# Reading an antibody interface on a Spiroplasma sugar-phosphate isomerase

The starting design is an antibody Fv that lies across a helix and a neighbouring strand of its target, an RpiB/LacA/LacB family sugar-phosphate isomerase from Spiroplasma.

Target sequence: MNKKVIAIANDHSASEFRKPIIEYLEQAGYEVLDLGTKDSKPVDYPDFGVKIAKAIVAQKAELGIAICGTGIGISIAANRFHGVRCALVYEEETTRLARQHNNANVIALGARIISSYKAVELVKIFLDTPISSETRHQNRIKKLD

Starting design: VH: QVQLVQSGAEVKKPGSSVKVSCKASGGEFQTMSFSWVRQAPGQGLEWMGWISLSIDRTNYAQKFQGRVIITADESSNTAYMELNSLKSEDTAVYYCAKLQIRYTEEELPILTMFFGIWGQGTMVTVSS VL: DIVLTQTPLSLPVSLGDQASISCRSSQSLVNSEGDNLLHWYLQKPGQSPKLLIYKASNRFSGVPDRFSGSGSGTDFTLKISRVEAEDLGVYFCSQTYDVSSITFGAGTKLELK

Co-folded model of the target and the binder:
């Protein structure tokens, strides 16, 4: 029963890529926990995977958006944390299902793989899609934890 | 789709207090931030203070420090502004507005802030 | 306190005119990330203020594209490319650069000639 603060965390590859996403969150009325990084100075994506995972586990944010070049590395880092369900997503249907069926609480995006325009569409789907209440999905989600 | 509905107009005597309510619907109240702004008849807008539930802070305009108390009640999804020791120059429409913020975990947490949606306003008249 | 000076205070127009409103700040409103923390609101007669432009140039959701904001640092401009009757009212700029002392300009009344 958690607050709908949206966390965003990224490595330097997403310093421009993140901007339309933040703008969408502001337009949609979300408060944003910005975990950085905010400029193009090189950083290590695992640190930001850790930051967003900790924010989710500590309930400082209910949902999160993690970004690196491909999204793969930051998703691996975030998924090291118990209770984090980070889905690497590139297109609409898997984004919807990640939220609806898998109760993903973080999505990972690839700044070098998809356009920022596409990323905003995936973020919208992730945030707007309700979690399934079906018992079979809920039981499987528990096994992911 | 957040909506803010404020309490009704009030007529008060000098020296008394008023507490204006601002009920929020259509969102997660526990993550909201609210600002109070007033407008005297024929005048501009004057910021009074804000409360942020997401960063657990309250901030008051220096002019109102000591007279204004801004609070929130999560059980009723309602923000409040109480103004004490009323004077005739406190006659105004009082607005609540939802703040949109982007913040960090750092000591100076707020990166951006602006007023989003506004309540309908509450007229408070202070007269003897 | 950061002082915002709006000019003009009254702007008479005909429908279809272009309108331009200035807001000048006593100090720079650019934060460490390059965001200009200056915002524009419209208060129509008998209504509460409504957000038009945030962070100097971003149109808020539902705001017609005839509204545009520009400027940086201390000098900001709101433009309306073709004034419509629904645009009449008082325009306020506001800064949130100092979150402990938020201020507004005095307002610019956009009214028919």
């Amino acid at each position: 029963m958690n607050k709908k603060v949206i966390a965003i965390a990224n490595d330097h590859s997403a310093s421009e890529f993140r901007k339309p996403i933040i703008e969408y969150l502001e337009q949609a009325g979300y408060e944003v926990l910005d975990l950085g990084t905010k400029d193009s100075k090189p950083v290590d994506y695992p640190d930001f995977g850790v930051k967003i995972a900790k924010a989710i586990v500590a309930q400082k944010a209910e949902l999160g958006i993690a970004i690196c070049g491909t999204g793969i590395g930051i998703s691996i880092a975030a998924n090291r944390f118990h209770g984090v369900r980070c889905a690497l997503v590139y297109e609409e249907e898997t984004t919807r299902l990640a939220r609806q069926h898998n109760n993903a609480n973080v999505i990972a995006l690839g700044a070098r793989i998809i356009s920022s325009y596409k990323a905003v569409e995936l973020v919208k789907i992730f945030l707007d899609t309700p979690i399934s209440s079906e018992t079979r999905h809920q039981n499987r989600i528990k096994k992911l934890d | 789709q957040v909506q803010l509905v404020q309490s009704g107009a009030e007529v008060k005597k000098p020296g008394s207090s008023v507490k204006v309510s601002c009920k929020a619907s259509g969102g997660e109240f526990q993550t909201m931030s609210f600002s109070w702004v007033r407008q005297a008849p024929g005048q501009g807008l004057e910021w009074m203070g804000w409360i942020s539930l997401s960063i657990d802070r309250t901030n008051y305009a220096q002019k109102f420090q000591g007279r204004v108390i801004i609070t929130a009640d999560e059980s009723s999804n309602t923000a409040y502004m109480e103004l004490n020791s009323l004077k005739s120059e406190d006659t105004a429409v009082y607005y609540c507005a939802k703040l949109q913020i982007r913040y960090t975990e750092e000591e100076l947490p707020i990166l951006t802030m602006f007023f989003g949606i506004w309540g309908q306003g509450t007229m408070v008249t202070v007269s003897s | 306190d950061i002082v915002l000076t709006q000019t003009p205070l009254s702007l008479p127009v005909s429908l279809g005119d272009q309108a331009s409103i200035s807001c000048r700040s006593s100090q720079s409103l650019v934060n460490s990330e390059g965001d200009n923390l200056l915002h524009w609101y419209l208060q129509k007669p008998g209504q509460s203020p409504k957000l038009l432009i945030y962070k100097a140039s971003n149109r808020f959701s539902g705001v017609p594209d005839r509204f545009s904001g520009s400027g940086s640092g201390t000098d900001f401009t709101l433009k309306i490319s073709r004034v419509e009757a629904e645009d009449l009212g008082v325009y306020f700029c506001s800064q949130t650069y100092d979150v402990s002392s938020i201020t507004f300009g005095a307002g610019t009344k956009l009214e028919l000639k």

Numbering runs sequentially along each chain. Binder residues carry VH or VL, and all others belong to the target. In CDR-H3, VH Ile101 and VH Tyr103 pair backbone to backbone with Val32 and Asp34, while VH Arg102 forms a salt bridge with Asp34. VH Ser33 and VH Ser54 hydrogen-bond to Glu31, and VL meets the helix at Glu26 and Gln27.

Every structure here is a computed model, and every outcome a prediction rather than a measurement. Each candidate is made from, and compared with, the best design so far, called the working design.

## VH Y103I

Q: What happens when VH Y103I puts a branched side chain in place of a ring in CDR-H3?

A: Predicted binding is much weaker, and the edit is dropped. Isoleucine keeps the backbone pairing and the contact with Leu33, but loses tyrosine's packing against Val5 and Val32. The broad ring probably covers this nonpolar patch better.

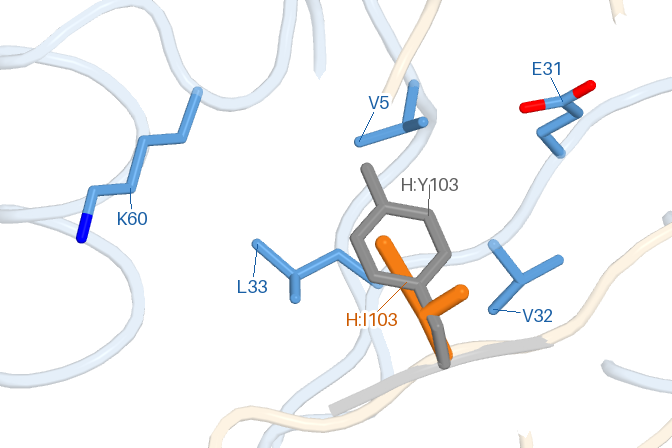
VH Y103I beside Val5, Val32 and Leu33, with the old side chain gray, the new one orange and target residues blue. Each close-up shows one of several predicted models, with close polar atoms joined by dashes; the description keeps to bonds found in a majority of the models.

## VH T104Y and VL E33D

Q: How does the design respond to VH T104Y in CDR-H3 with VL E33D in CDR-L1?

A: Predicted affinity falls, so neither is kept. VH Tyr104 rests against Asp34 and Leu35, where threonine only grazed the surface, but VH Tyr103 loses Val5. VL Asp33, like the glutamate before it, touches Lys38 and sits near the like-charged Asp34. Either edit could be responsible.

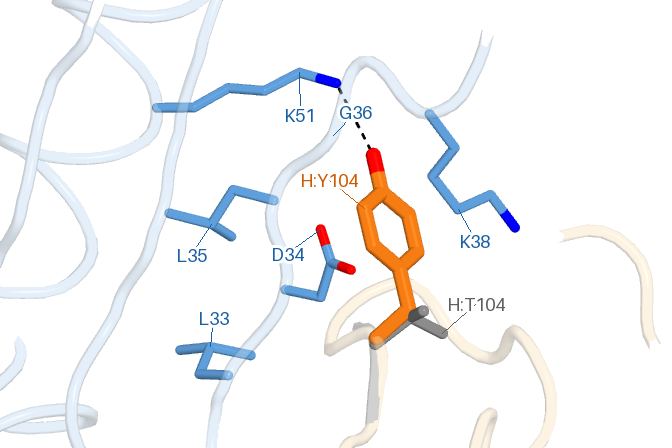
VH T104Y with Leu33, Asp34, Leu35 and Lys38.

## VH S54N

Q: What does VH S54N, an amide for a hydroxyl in CDR-H2, do?

A: It comes out ahead in the prediction and joins the working design. VH position 54 and VH Ser33 both lose their hydrogen bonds to Glu31. Meanwhile, the VH Ile101 backbone bonds to Glu31, and VH Gln100 to the Glu26 backbone. CDR-H3 may settle more favorably, but this exchange does not clearly explain the gain.

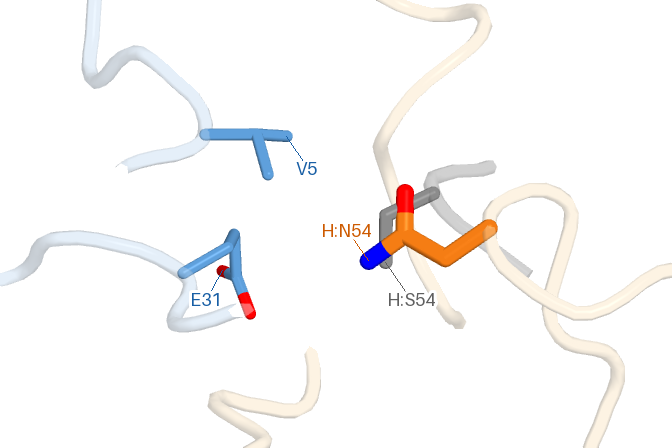
VH S54N with Val5 and Glu31.

## VH E28H and VH K98R

Q: Where do VH E28H in CDR-H1 and VH K98R at the base of CDR-H3 take us?

A: Predicted binding is essentially unchanged, and the working design stands. VH His28 lies against Glu62, whereas glutamate only brushed Asn2. VH Arg98 preserves lysine's salt bridge with Glu31, as one might expect when the charge is conserved.

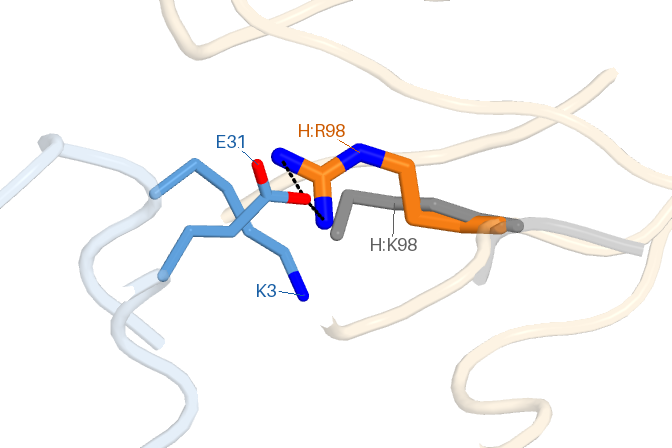
VH K98R with Lys3 and Glu31.

## VH G26A and VH R102W

Q: What follows from VH G26A in CDR-H1 together with VH R102W in CDR-H3?

A: Predicted binding is far weaker, and both are discarded. The model cannot place this candidate reliably, so its contacts are unknown. VH Gly26 had no stable contact, while VH Arg102 bridged Glu26 and Asp34. Losing that charge is a plausible cause, though the pair cannot be separated.

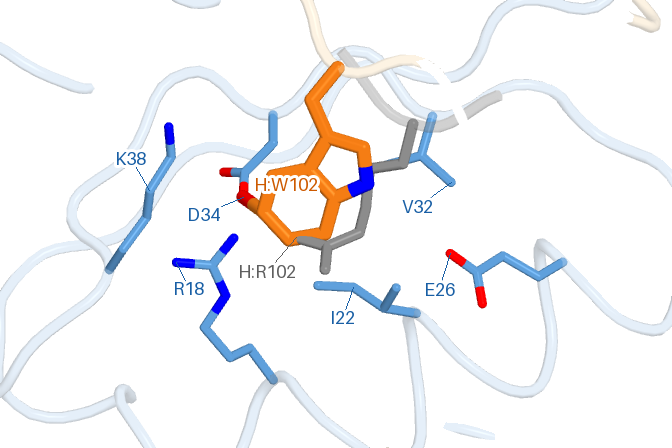
VH R102W with Ile22, Glu26, Val32 and Asp34.

## VH K98Q and VH I101D

Q: How does CDR-H3 fare with VH K98Q and VH I101D?

A: Predicted affinity drops sharply, and neither edit stays. No dependable binding arrangement emerges. The pair removes the lysine that bridged Glu31 and adds an acid where isoleucine's backbone bonded to Glu31 and Val32. Repulsion from Glu31 may contribute.

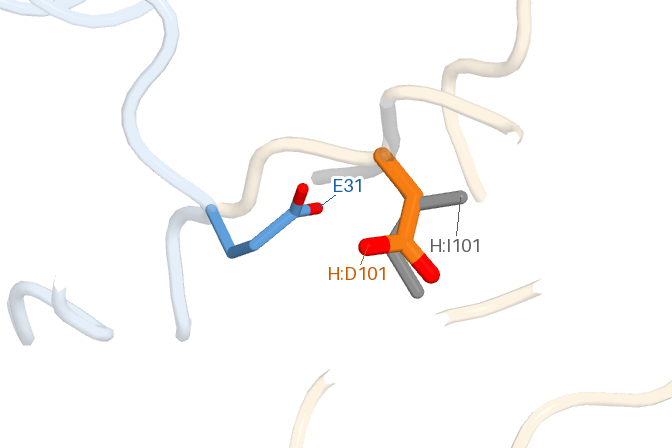
VH I101D near Glu31, with the variant laid onto the earlier design's pose.

## VH F29R and VL Y54W

Q: What about VH F29R in CDR-H1 with VL Y54W in the framework?

A: Predicted affinity rises, and both are carried forward. VH Arg29 packs against and hydrogen-bonds to Tyr30, where phenylalanine had no lasting contact. VL Trp54 still covers Glu26 and Gln27, but trades a hydrogen bond to the Gln27 backbone for one to Glu26. VH Thr31 also shifts from Val5 to Lys4 and Glu31. Both new side chains offer broad surfaces and hydrogen-bond donors, so either may help.

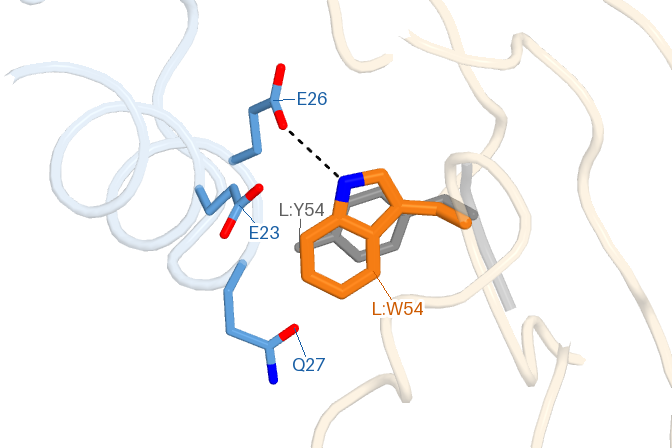
VL Y54W with Glu23, Glu26 and Gln27.

## VH R102K

Q: What is the effect of VH R102K, one positive side chain for another?

A: Predicted binding is greatly reduced, so arginine stays. Lysine still lies against Ile22 and Val32 and pairs with Asp34, but the salt bridge to Glu26 disappears. VH Thr112 loses Glu26 too, and VH Leu111 loses Asp34. Arginine's wide guanidinium group apparently spans these acids in a way lysine cannot.

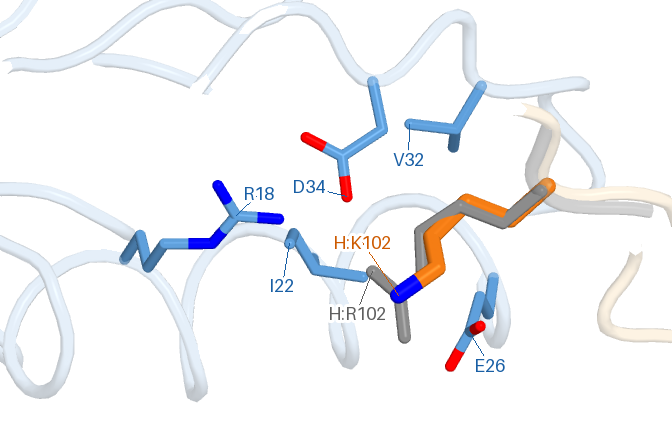
VH R102K with Arg18, Ile22, Glu26, Val32 and Asp34.

## VH Y103F and VL E33S

Q: What comes of combining VH Y103F and VL E33S?

A: The candidate comes out behind in the prediction and is set aside. VH Phe103 retains the strand contacts and reaches Val5. VL Ser33 removes a negative charge near Asp34 but scarcely meets Lys38. The VH Glu105 salt bridge to Lys60 and the VH Thr112 bond to Glu26 also vanish. Those losses may matter, but cannot be assigned to either edit.

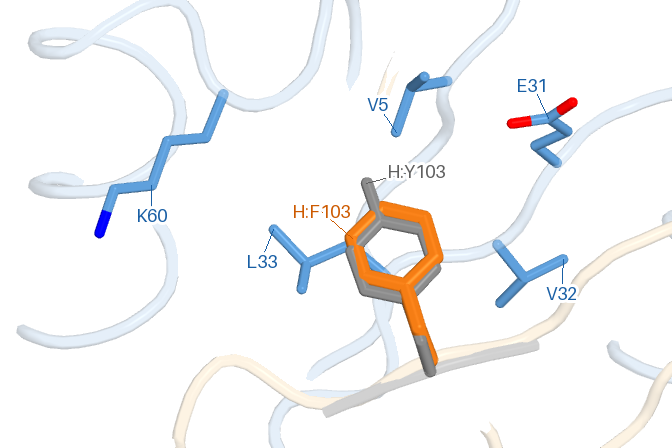
VH Y103F with Val5, Val32, Leu33 and Lys60.

## VH S52H and VH E105L

Q: How do VH S52H in CDR-H2 and VH E105L in CDR-H3 compare with the working design?

A: Predicted affinity is about the same, and neither is adopted. VH His52 hydrogen-bonds to Glu31, which serine hardly reached, while VH Asn54 loses the bond it has by now formed there. VH Leu105 exchanges the Lys60 salt bridge for packing against Leu33 and Lys60, and still touches Leu35. Gains and losses may cancel.

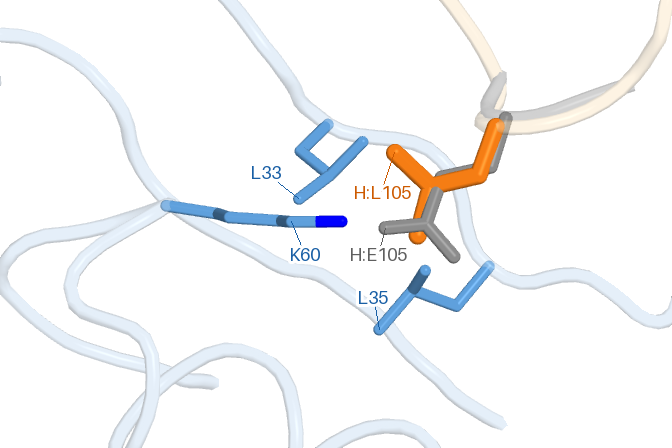
VH E105L with Leu33, Leu35 and Lys60.

## VH M32L

Q: What changes with VH M32L, a nonpolar swap in CDR-H1?

A: Predicted binding is stronger, and the edit enters the working design. Leucine rests against Lys3, whereas methionine had no consistent contact. VH Arg29 also reaches Lys3, and VH Lys98 and VH Gln100 bond to the Gly29 backbone, although VH Thr31 lets go of Lys4 and Glu31. The branched side chain may help seat the surrounding loops.

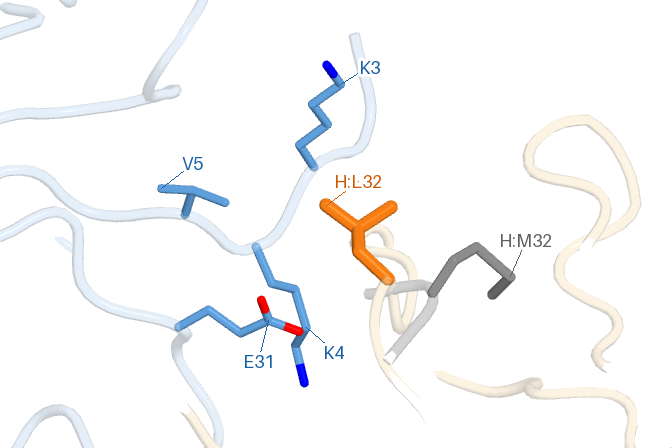
VH M32L with Lys3, Lys4, Val5 and Glu31.

## VL K55G

Q: What does VL K55G do in CDR-L2?

A: Predicted affinity is much lower, so lysine remains. Glycine has no side chain to maintain the salt bridge with Glu26, and a new VH Gln100 bond to that residue's backbone does not compensate. The charge pair probably matters, though glycine may also loosen the loop.

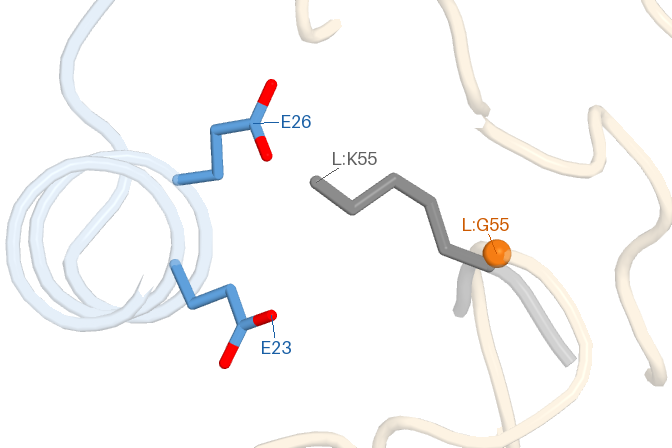
VL K55G with Glu23 and Glu26.

## VH R102W and VL R59Y

Q: How does VH R102W behave alongside VL R59Y in CDR-L2?

A: The pair comes out far behind in the prediction and is dropped. The model finds no trustworthy placement. VL Arg59 only skimmed Gln27, whereas VH Arg102 held Glu26 and Asp34. Tryptophan is not tested alone, but the lysine result makes VH position 102 the likelier cause.

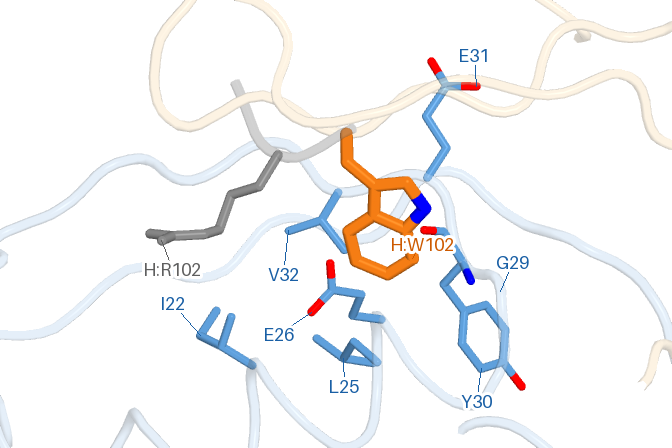
VH R102W with Ile22, Glu26 and Val32.

## VH S52D

Q: Where does VH S52D leave the design?

A: Predicted binding is reduced, and serine is retained. Aspartate puts a negative charge beside Glu31, which serine only brushed. Repulsion is a likely reason, consistent with histidine being tolerated here in a paired edit. VH Gln100 also shifts its bond from the Gly29 backbone to that of Glu26, and VH Leu111 loses Lys38.

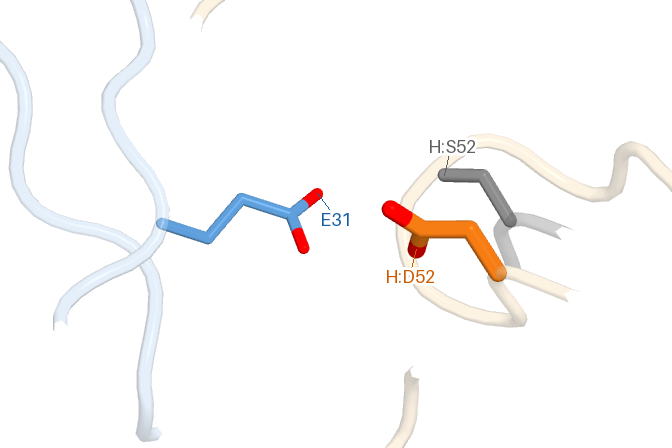
VH S52D with Glu31.

## VH Y103W

Q: What happens with the larger ring of VH Y103W?

A: Predicted affinity is lower, so tyrosine stays. Tryptophan keeps the backbone pairing and the packing against Val5, Val32 and Leu33, and adds Glu31. Farther away, VH Arg29 loses Lys3. The contacts offer no clear explanation, though the extra bulk may disturb the fit.

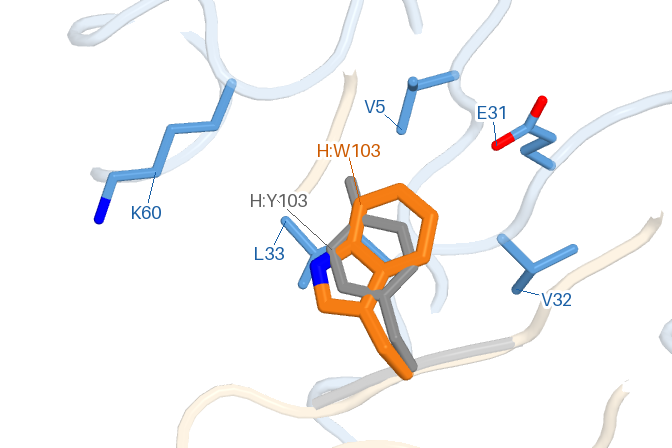
VH Y103W with Val5, Glu31, Val32 and Leu33.

## The resulting design and what the target wants

The best design overall carries VH F29R, VH M32L, VH S54N and VL Y54W. Its predicted binding is much stronger than the starting design's, and its interface is modelled with confidence.

Final design: VH: QVQLVQSGAEVKKPGSSVKVSCKASGGERQTLSFSWVRQAPGQGLEWMGWISLNIDRTNYAQKFQGRVIITADESSNTAYMELNSLKSEDTAVYYCAKLQIRYTEEELPILTMFFGIWGQGTMVTVSS VL: DIVLTQTPLSLPVSLGDQASISCRSSQSLVNSEGDNLLHWYLQKPGQSPKLLIWKASNRFSGVPDRFSGSGSGTDFTLKISRVEAEDLGVYFCSQTYDVSSITFGAGTKLELK

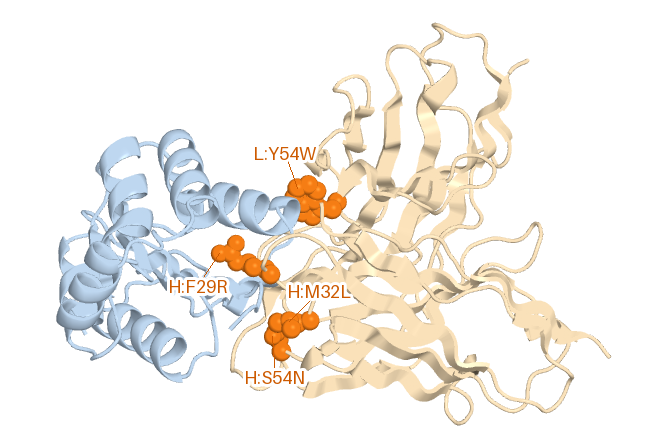
The whole final complex, with the target pale blue, the binder pale orange and side chains that differ from the start as orange spheres.

The predictions favor a CDR-H3 that pairs its backbone with Val32 and Asp34. VH Tyr103 suits the nonpolar patch of Val5, Val32 and Leu33, and VH Arg102 spans Glu26 and Asp34. Glu26 also takes a salt bridge from VL Lys55 and a hydrogen bond from VL Trp54.

Around this core, they favor VH Leu32 against Lys3 and neutral polar side chains, such as VH Asn54, near Glu31. VH Arg29 ends up bridging Glu62, though its benefit is shown only together with VL Trp54.

They argue against adding an acid beside Glu31, removing the VL Lys55 side chain, resizing VH Tyr103, or replacing VH Arg102, even with lysine.